The target is the molybdopterin synthase sulfur carrier subunit from Snodgrassella: MITVIYLARFAEELGLTQEQLSPNFTDSDALLAYLRQRGAPFSEVLAAGKVYKIAVNNIIQHGCAALKDGDSIALLPPVTGG

Our starting antibody Fv, with heavy (HC) and light (LC) chains each numbered sequentially: VH: QVQLVQSGAEVKKPGSSVKVSCKASGYTFTYYFMHWVRQAPGQGLEWMGWIDPFSGYTQYNEKFKGRVTITADKSTSTAYMELSSLRSEDTAVYYCARMDDDGDYWGQGTTVTVSS VL: DIQMTQSPSSLSASVGDRVTITCKASQNIYDELAWYQQKPGKAPKSLISSADTLQSGVPSRFSGSGSGTDFTLTISSLQPEDFATYFCQQDISLPLTFGQGTKVEIK

Predicted starting complex, target first:
């Protein structure tokens, strides 16, 4: 299982604070594509043109990151630190 | 307009606890992390942890694991930091801060003195 | 933890001097580096984020450069109000960590 954590205003905008998902995603691009396929609000809040950050195991990612079973993926809006 | 106002200075005995408050105004409290940072006299800055006030989710510096608890009260827009089992090396100024990519806002600092 | 090391620890300079402060990270932090200014008795103030992005209201004499592990804060022409302690800080990973500080004194 991987844990996806929605921080700050994302939790309010998306209607949940976190979720567990099957580790069927090879990387963060695949995860984001899956989340966007849910439609609104995910497709709007997490749209590819929007500015936000992804942390894998508390480390901000620069570019696409490989994912593995047990990873924690945090989605951070641009107005939050860390 | 953004303001972070902290509770007043504290003098504590070793082994006791301190709880510092940080009242936020001028913005939507639940939209931003609240960080806690301390500075011992003549020393640098040390990050203690943060809280997401919306969810209550926290992360702590492992140095303080087991001694620090960060909480938030959404109804009063107030964050709290409690440090237990105080030692003389915990003497410091404690700050709350909202740290954004576009800028930051800091509380005025709360001096905590730990002495026997 | 990512260690941030500043140099020098202190310096003295005259009004109008060019001042350079360096910050080294113990591992690659890309551009996730901020610079802060702190005056005695005051909270820190953000000057630069993302290594080179000047914060609103910060004079243009301040600039930042670098990426990876080596970063520089430059004050192109030191002013009397610039005597303070300067800190770098990485925000790529938890725990967030700061440099030990560089005290800038006016001669």
């Amino acid at each position: 299982m991987i844990t996806v954590i929605y921080l700050a205003r994302f939790a309010e905008e998306l209607g949940l604070t976190q979720e567990q998902l099957s580790p069927n995603f090879t990387d963060s691009d695949a995860l984001l594509a899956y989340l966007r396929q849910r439609g609104a609000p995910f497709s709007e809040v997490l749209a590819a043109g929007k500015v936000y950050k992804i942390a894998v195991n508390n480390i901000i990612q620069h570019g696409c990151a490989a994912l593995k079973d047990g990873d924690s993926i945090a989605l951070l809006p641009p107005v939050t630190g860390g | 307009q953004v303001q972070l106002v902290q509770s007043g200075a504290e003098v504590k005995k070793p082994g006791s606890s301190v709880k510092v408050s940080c009242k936020a105004s001028g913005y939507t409290f639940t939209y931003y992390f609240m960080h806690w940072v301390r500075q011992a006299p003549g020393q640098g800055l040390e990050w203690m942890g943060w809280i997401d006030p919306f969810s209550g989710y926290t992360q702590y510096n492992e140095k303080f694991k087991g001694r620090v608890t960060i909480t938030a009260d959404k109804s009063t827009s107030t964050a709290y930091m409690e440090l237990s089992s105080l030692r003389s090396e915990d003497t410091a100024v404690y700050y709350c801060a909202r740290m954004d990519d576009d800028g930051d806002y800091w509380g005025q600092g709360t001096t905590v003195t730990v002495s026997s | 933890d990512i260690q941030m090391t500043q140099s020098p620890s202190s310096l003295s300079a005259s009004v109008g001097d060019r001042v350079t402060i360096t910050c080294k990270a113990s591992q690659n932090i890309y551009d996730e580096l901020a610079w802060y200014q702190q005056k005695p008795g005051k909270a820190p103030k953000s000057l630069i984020s993302s290594a080179d992005t000047l914060q609103s209201g910060v004079p243009s004499r301040f600039s930042g450069s670098g990426s990876g592990t080596d970063f520089t804060l430059t004050i192109s022409s030191l002013q009397p109000e610039d005597f303070a302690t300067y800190f770098c800080q990485q925000d790529i990973s938890l725990p967030l960590t700061f440099g030990q500080g560089t005290k800038v004194e006016i001669k």

Every structure and binding change here is computed, not measured.

## Mutant 1: HC 30, LC 96

We begin with HC threonine 30 to isoleucine plus LC leucine 96 to methionine, and the result is a looser predicted binder than the starting design, our template. HC Thr30 only grazes target Ala8, and LC Leu96 has no stable contact. The mutant cannot be placed reliably, so the contacts leave the loss unexplained.

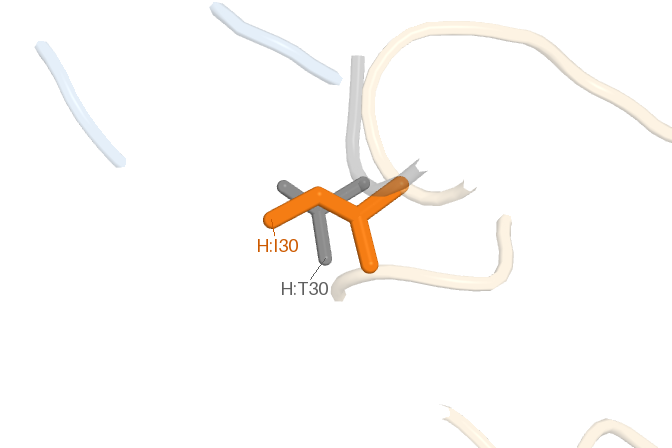
HC threonine 30 to isoleucine, old side chain gray and new orange, with no target residue (otherwise blue) close enough to draw. Here and below, any dashes link polar atoms that lie close in one sampled model; some don't hold up in repeat predictions, and the text doesn't count them.

## Mutant 2: HC 52

HC serine replaces aspartate 52, which appears to impair predicted binding. The aspartate rests against target Leu7 and hydrogen-bonds to the backbone of Ala8. The new pose is uncertain, but serine may be too short to keep that bond.

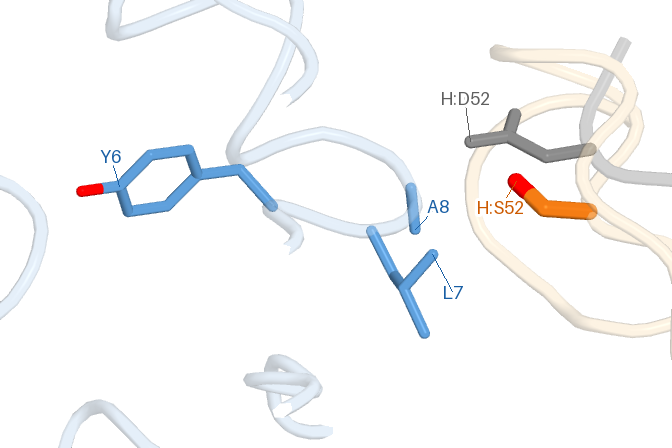
HC aspartate 52 to serine, beside target Tyr6, Leu7 and Ala8.

## Mutant 3: HC 57

The HC tyrosine 57 to phenylalanine mutant is expected to bind less tightly than the template. The tyrosine lies against target Ile5 and Leu7, while the mutant has no dependable pose. Only a hydroxyl is removed, and those hydrophobic contacts don't tell us why it matters.

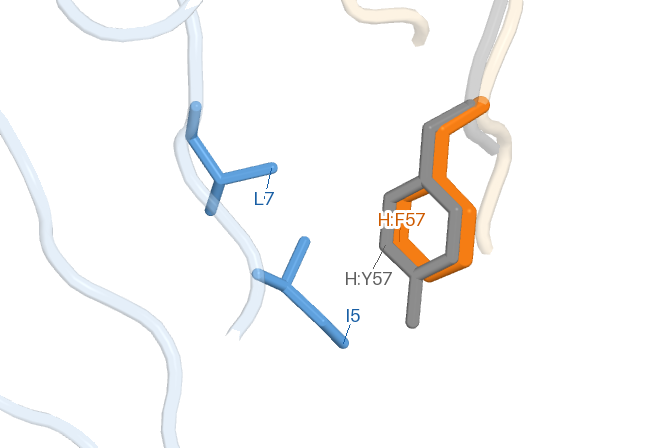
HC tyrosine 57 to phenylalanine, beside target Ile5 and Leu7.

## Mutant 4: LC 96

Next is LC leucine 96 to histidine, and we get a tighter predicted binder. Leucine makes no lasting contact, whereas histidine just reaches Gly81 in the target's tail. A polar ring may suit the exposed backbone there, though the contact is thin evidence. This becomes the template.

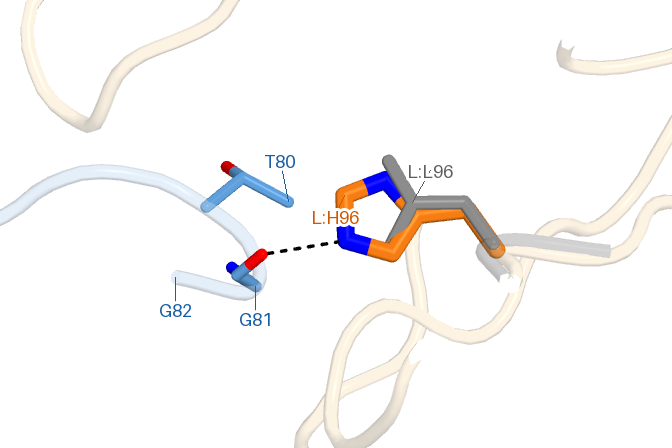
LC leucine 96 to histidine, near target Thr80, Gly81 and Gly82.

## Mutant 5: HC 52, LC 92

HC aspartate 52 to glutamine with LC isoleucine 92 to alanine appears to impair modelled binding severely. In the template, HC Asp52 bonds to target Ala8, and LC Ile92 meets target Ile60 through packing and a backbone hydrogen bond. No reliable pose emerges. Glutamine may misplace the first bond and alanine may give up packing, but we cannot divide the blame.

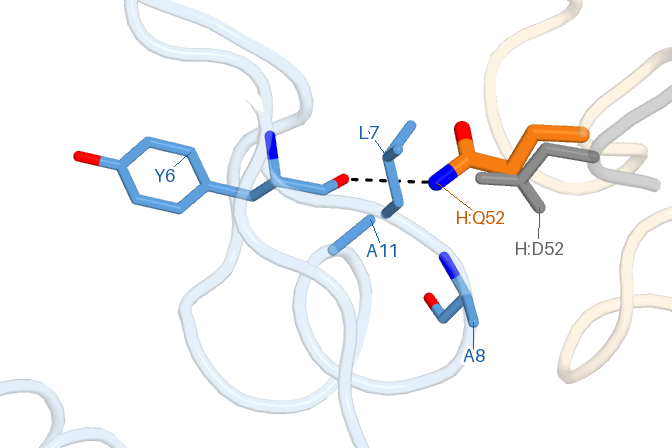
HC aspartate 52 to glutamine, near target Leu7, Ala8 and Ala11.

## Mutant 6: HC 54, LC 96

With HC phenylalanine 54 to lysine and LC histidine 96 to serine, binding is predicted to be far weaker. HC Phe54 covers target Ala11, Glu12 and Thr17, and LC His96 brushes target Gly81. The mutant's placement is unresolved, but losing both rings plausibly leaves these surfaces poorly covered.

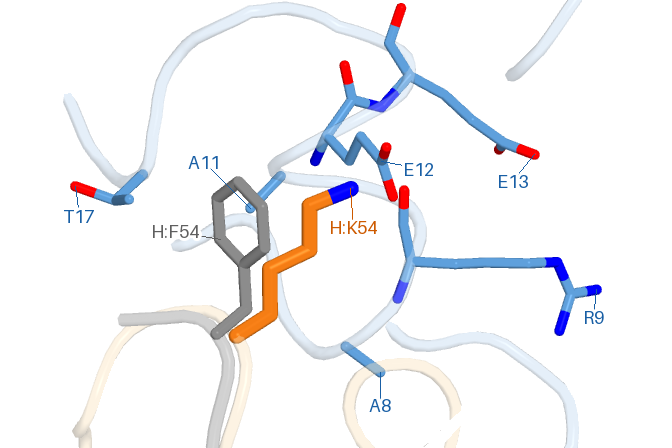
HC phenylalanine 54 to lysine, laid onto the template's pose near target Ala11, Glu12 and Thr17.

## Mutant 7: LC 31

Now we evaluate LC aspartate 31 to phenylalanine, and the computed binding is looser. The ring turns a glancing contact with target His62 into full packing, and HC Asp101 gains a hydrogen bond to target Tyr52. Those gains don't explain the loss, so added contact alone is no guarantee.

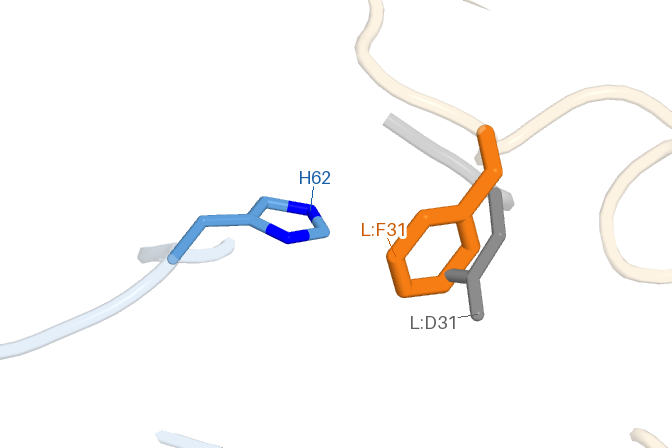
LC aspartate 31 to phenylalanine, beside target His62.

## Mutant 8: LC 91 and 96

LC aspartate 91 to tyrosine with LC histidine 96 to leucine appears to weaken predicted binding. LC 91 trades a faint contact with target Ile60 for packing against Thr80, and LC 96 now skims target Thr80 instead of Gly81. Undoing the helpful histidine probably contributes, so we cannot judge the tyrosine alone.

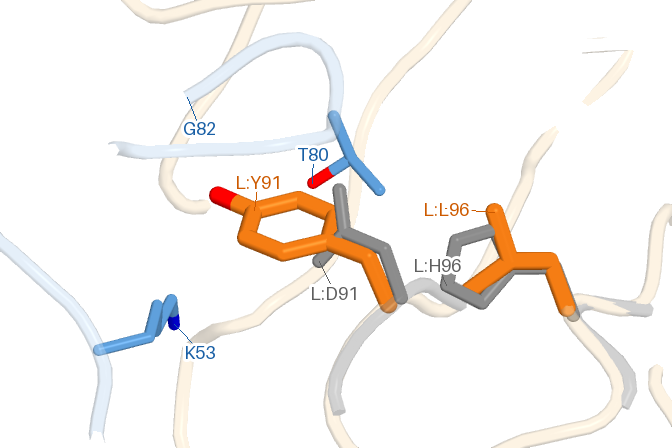
LC aspartate 91 to tyrosine and histidine 96 to leucine near target Lys53, Thr80 and Gly82, with the template laid onto the new pose.

## Mutant 9: HC 57, LC 93

Combining HC tyrosine 57 to glutamate with LC serine 93 to tyrosine is expected to loosen binding greatly. HC Tyr57 covers target Ile5 and Leu7, and LC Ser93 sits against target Ile59. Without a trustworthy new pose, we can only infer that charge suits the hydrophobic strand poorly, or that the added ring crowds its neighbours.

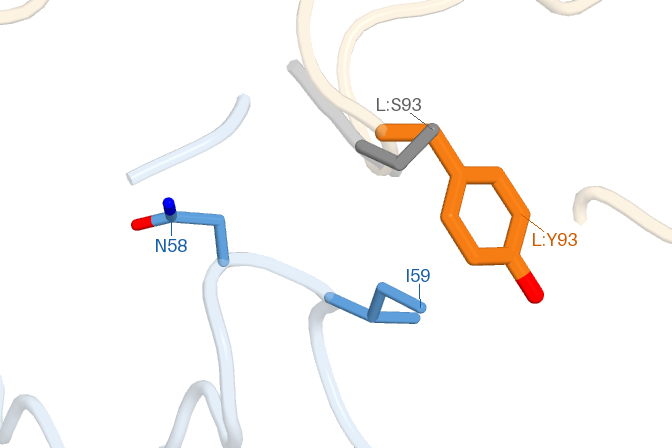
LC serine 93 to tyrosine, laid onto the template's pose near target Asn58 and Ile59.

## Mutant 10: HC 57, LC 92

Here it is HC tyrosine 57 to phenylalanine plus LC isoleucine 92 to tyrosine, giving a looser predicted binder. The pose is too uncertain to say whether HC 57 keeps target Ile5 and Leu7, or LC 92 keeps target Ile60. The phenylalanine already loses on its own, and the second edit fails to rescue it.

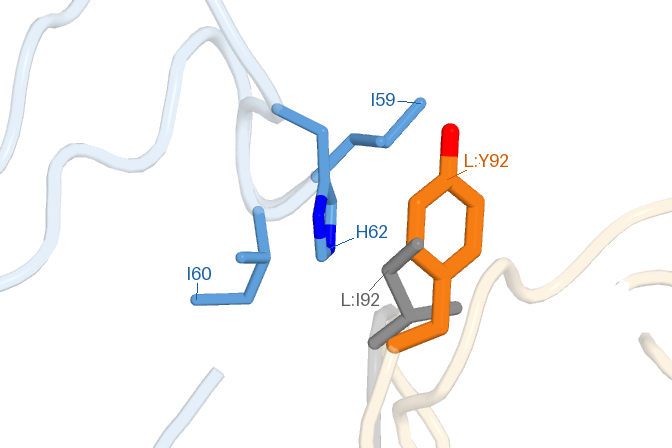
LC isoleucine 92 to tyrosine, near target Ile59, Ile60 and His62.

## Mutant 11: HC 99 and 100

HC methionine 99 to valine with HC aspartate 100 to serine appears to improve predicted binding. HC 100 stays against target Val79, while the light touch of HC 99 shifts from target Val79 and Thr80 to Thr80 and Gly81.

Now look nearby. HC Phe33 gains a backbone-to-backbone hydrogen bond with target Thr80 and packing against Gly81, and HC His35 bonds to that glycine's backbone. HC Tyr31 loses its bond to target Glu12. The smaller side chains may let the tail settle in, and both edits join the template.

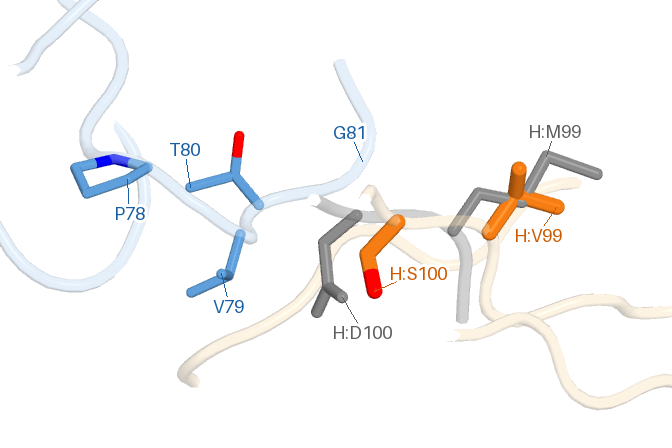
HC methionine 99 to valine and aspartate 100 to serine, along target Pro78 through Gly81.

## Mutant 12: HC 55, LC 95

The mutant with HC serine 55 to threonine and LC proline 95 to leucine is predicted to bind far more tightly. HC 55 stays against target Thr17, and LC Leu95 reaches target Asn58, where proline has no regular contact. LC Leu94 adds target Ala55 and Gly82, although LC Glu32 loses its salt bridge to target Lys53 and LC Ser93 eases off target Ile59. Removing proline may let the loop reseat, but neither edit is tested alone. We carry both forward.

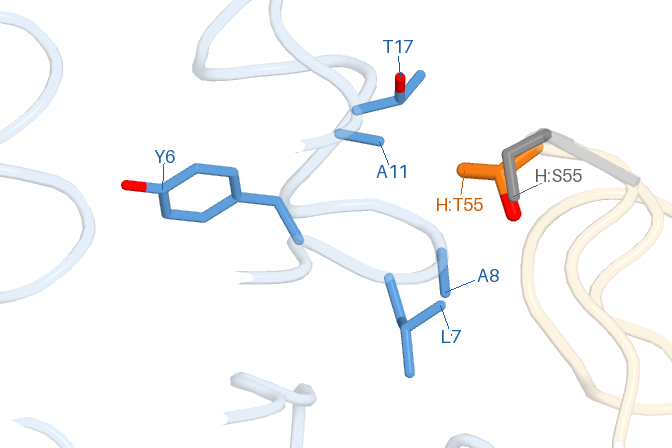
HC serine 55 to threonine, near target Leu7, Ala11 and Thr17.

## Mutant 13: HC 33 and 57

We turn to HC phenylalanine 33 to glutamine with HC tyrosine 57 to leucine, and the modelled binding is looser. HC Leu57 still covers target Ile5 and Leu7. But where HC Phe33 spans target Leu7, Leu76 and Thr80 through Gly82, glutamine merely grazes Leu7 and Ala8. HC His35 and LC Leu94 also lose tail contacts. Releasing the tail is the likely cost, even though HC Tyr31 regains its bond to target Glu12.

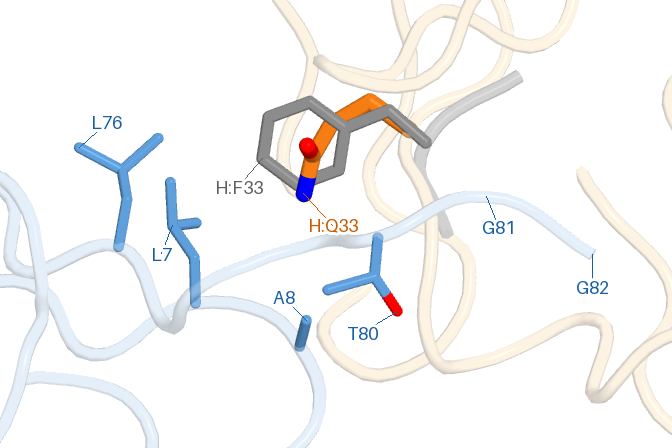
HC phenylalanine 33 to glutamine, among target Leu7, Leu76 and Thr80 through Gly82.

## Mutant 14: HC 55, LC 92

HC threonine 55 to serine with LC isoleucine 92 to leucine appears to leave predicted binding about the same. Serine still meets target Thr17. Leucine keeps the packing and backbone bond with target Ile60 and adds Ile59. Both conservative edits seem tolerated, hinting that the threonine is not essential. The template stays.

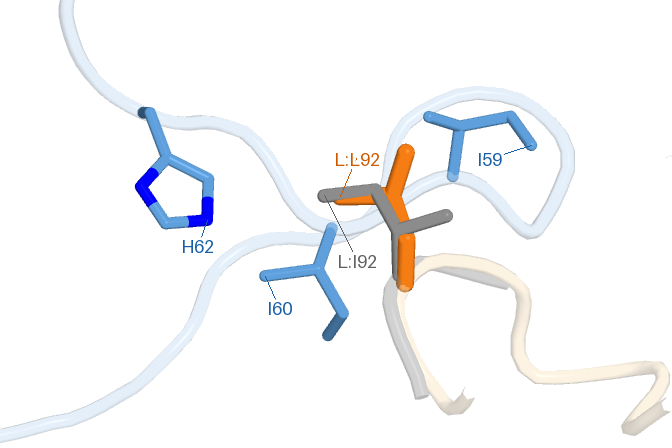
LC isoleucine 92 to leucine, near target Ile59, Ile60 and His62.

## Mutant 15: HC 50 and 57

With HC tryptophan 50 to arginine and HC tyrosine 57 to phenylalanine, the antibody is expected to bind far less tightly. HC Phe57 keeps target Ile5 and Leu7, while HC 50 moves from brushing target Leu7 to brushing Gly81 and Gly82. A charge replacing a large ring may disturb this hydrophobic region, but the phenylalanine is also suspect.

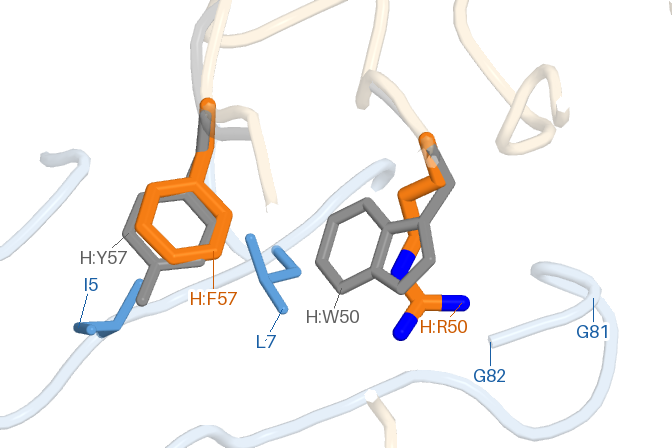
HC tryptophan 50 to arginine and tyrosine 57 to phenylalanine, near target Ile5, Leu7, Gly81 and Gly82.

## Mutant 16: LC 93 and 96

Now it is LC serine 93 to leucine with LC histidine 96 to asparagine, and the result is a much looser predicted binder. Leucine firms up a faint contact with target Ile59. Asparagine, however, loses histidine's light touch on target Gly81 and Gly82, and HC Phe33 also lets go of that terminal glycine. Again, a weaker hold on the tail may be responsible.

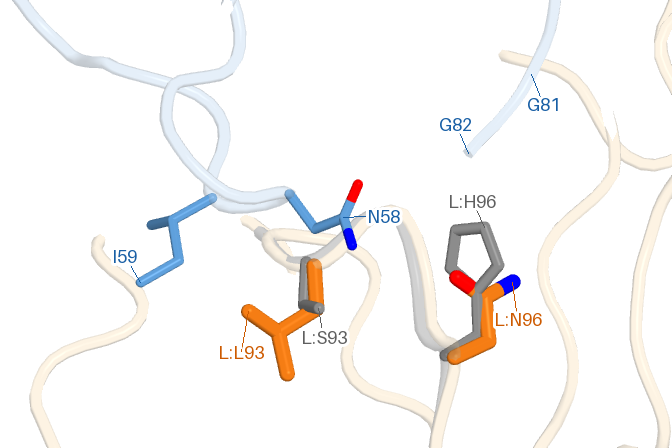
LC serine 93 to leucine and histidine 96 to asparagine, near target Asn58, Ile59, Gly81 and Gly82.

## Mutant 17: HC 99, LC 95

HC valine 99 to methionine with LC leucine 95 to threonine appears to have little effect on predicted binding. HC 99 still only skims target Gly81, and threonine grazes target Asn58 where leucine packs. Perhaps the earlier gains owe more to HC Ser100 and to removing LC Pro95, though paired edits can mask each other. The template stays.

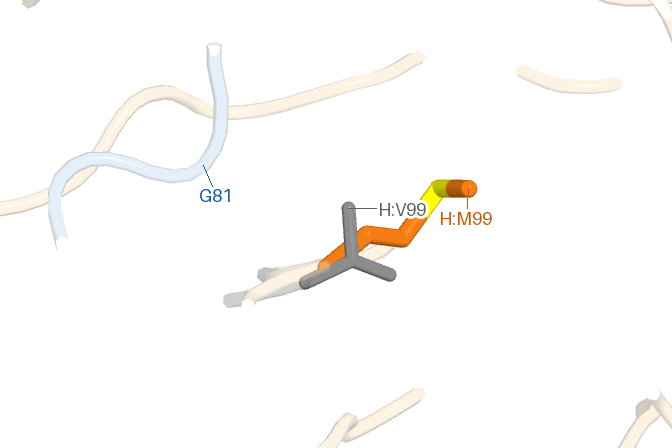
HC valine 99 to methionine, near target Gly81.

## What this target wants

The best design is mutant 12, predicted to bind far better than the start, with a confidently modelled interface. It carries HC Thr55, Val99 and Ser100, and LC Leu95 and His96.

Its sequence: VH: QVQLVQSGAEVKKPGSSVKVSCKASGYTFTYYFMHWVRQAPGQGLEWMGWIDPFTGYTQYNEKFKGRVTITADKSTSTAYMELSSLRSEDTAVYYCARVSDDGDYWGQGTTVTVSS VL: DIQMTQSPSSLSASVGDRVTITCKASQNIYDELAWYQQKPGKAPKSLISSADTLQSGVPSRFSGSGSGTDFTLTISSLQPEDFATYFCQQDISLLHTFGQGTKVEIK

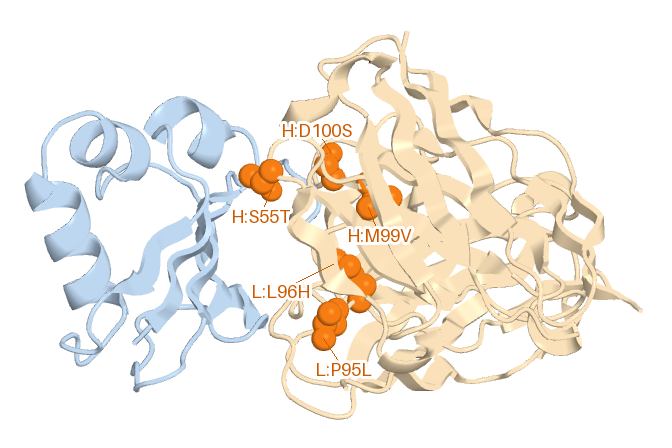
The final complex, target pale blue and binder pale orange, with side chains that differ from the start as orange spheres.

The predictions favor holding the target's tail with an aromatic HC Phe33, a hydrogen-bonding HC His35 and histidine at LC 96, probably helped by a small, neutral HC 100. Across target Ile5 to Glu12, they favor aspartate at HC 52, tyrosine at HC 57 and, judging from paired edits, aromatics at HC 50 and 54.

Along target Asn58 to Ile60, they favor backbone hydrogen bonds from aliphatic residues at LC 92 and 94, with leucine or threonine rather than proline at LC 95. HC Asp101 pairs with target Lys53, and LC Tyr30 and Glu32 meet target His62, though none of these is tested.

The predictions discourage new charges at HC 50, 54 and 57, and bulky replacements at LC 31, 91 and 93. Of those warnings, only the one at LC 31 rests on a single edit.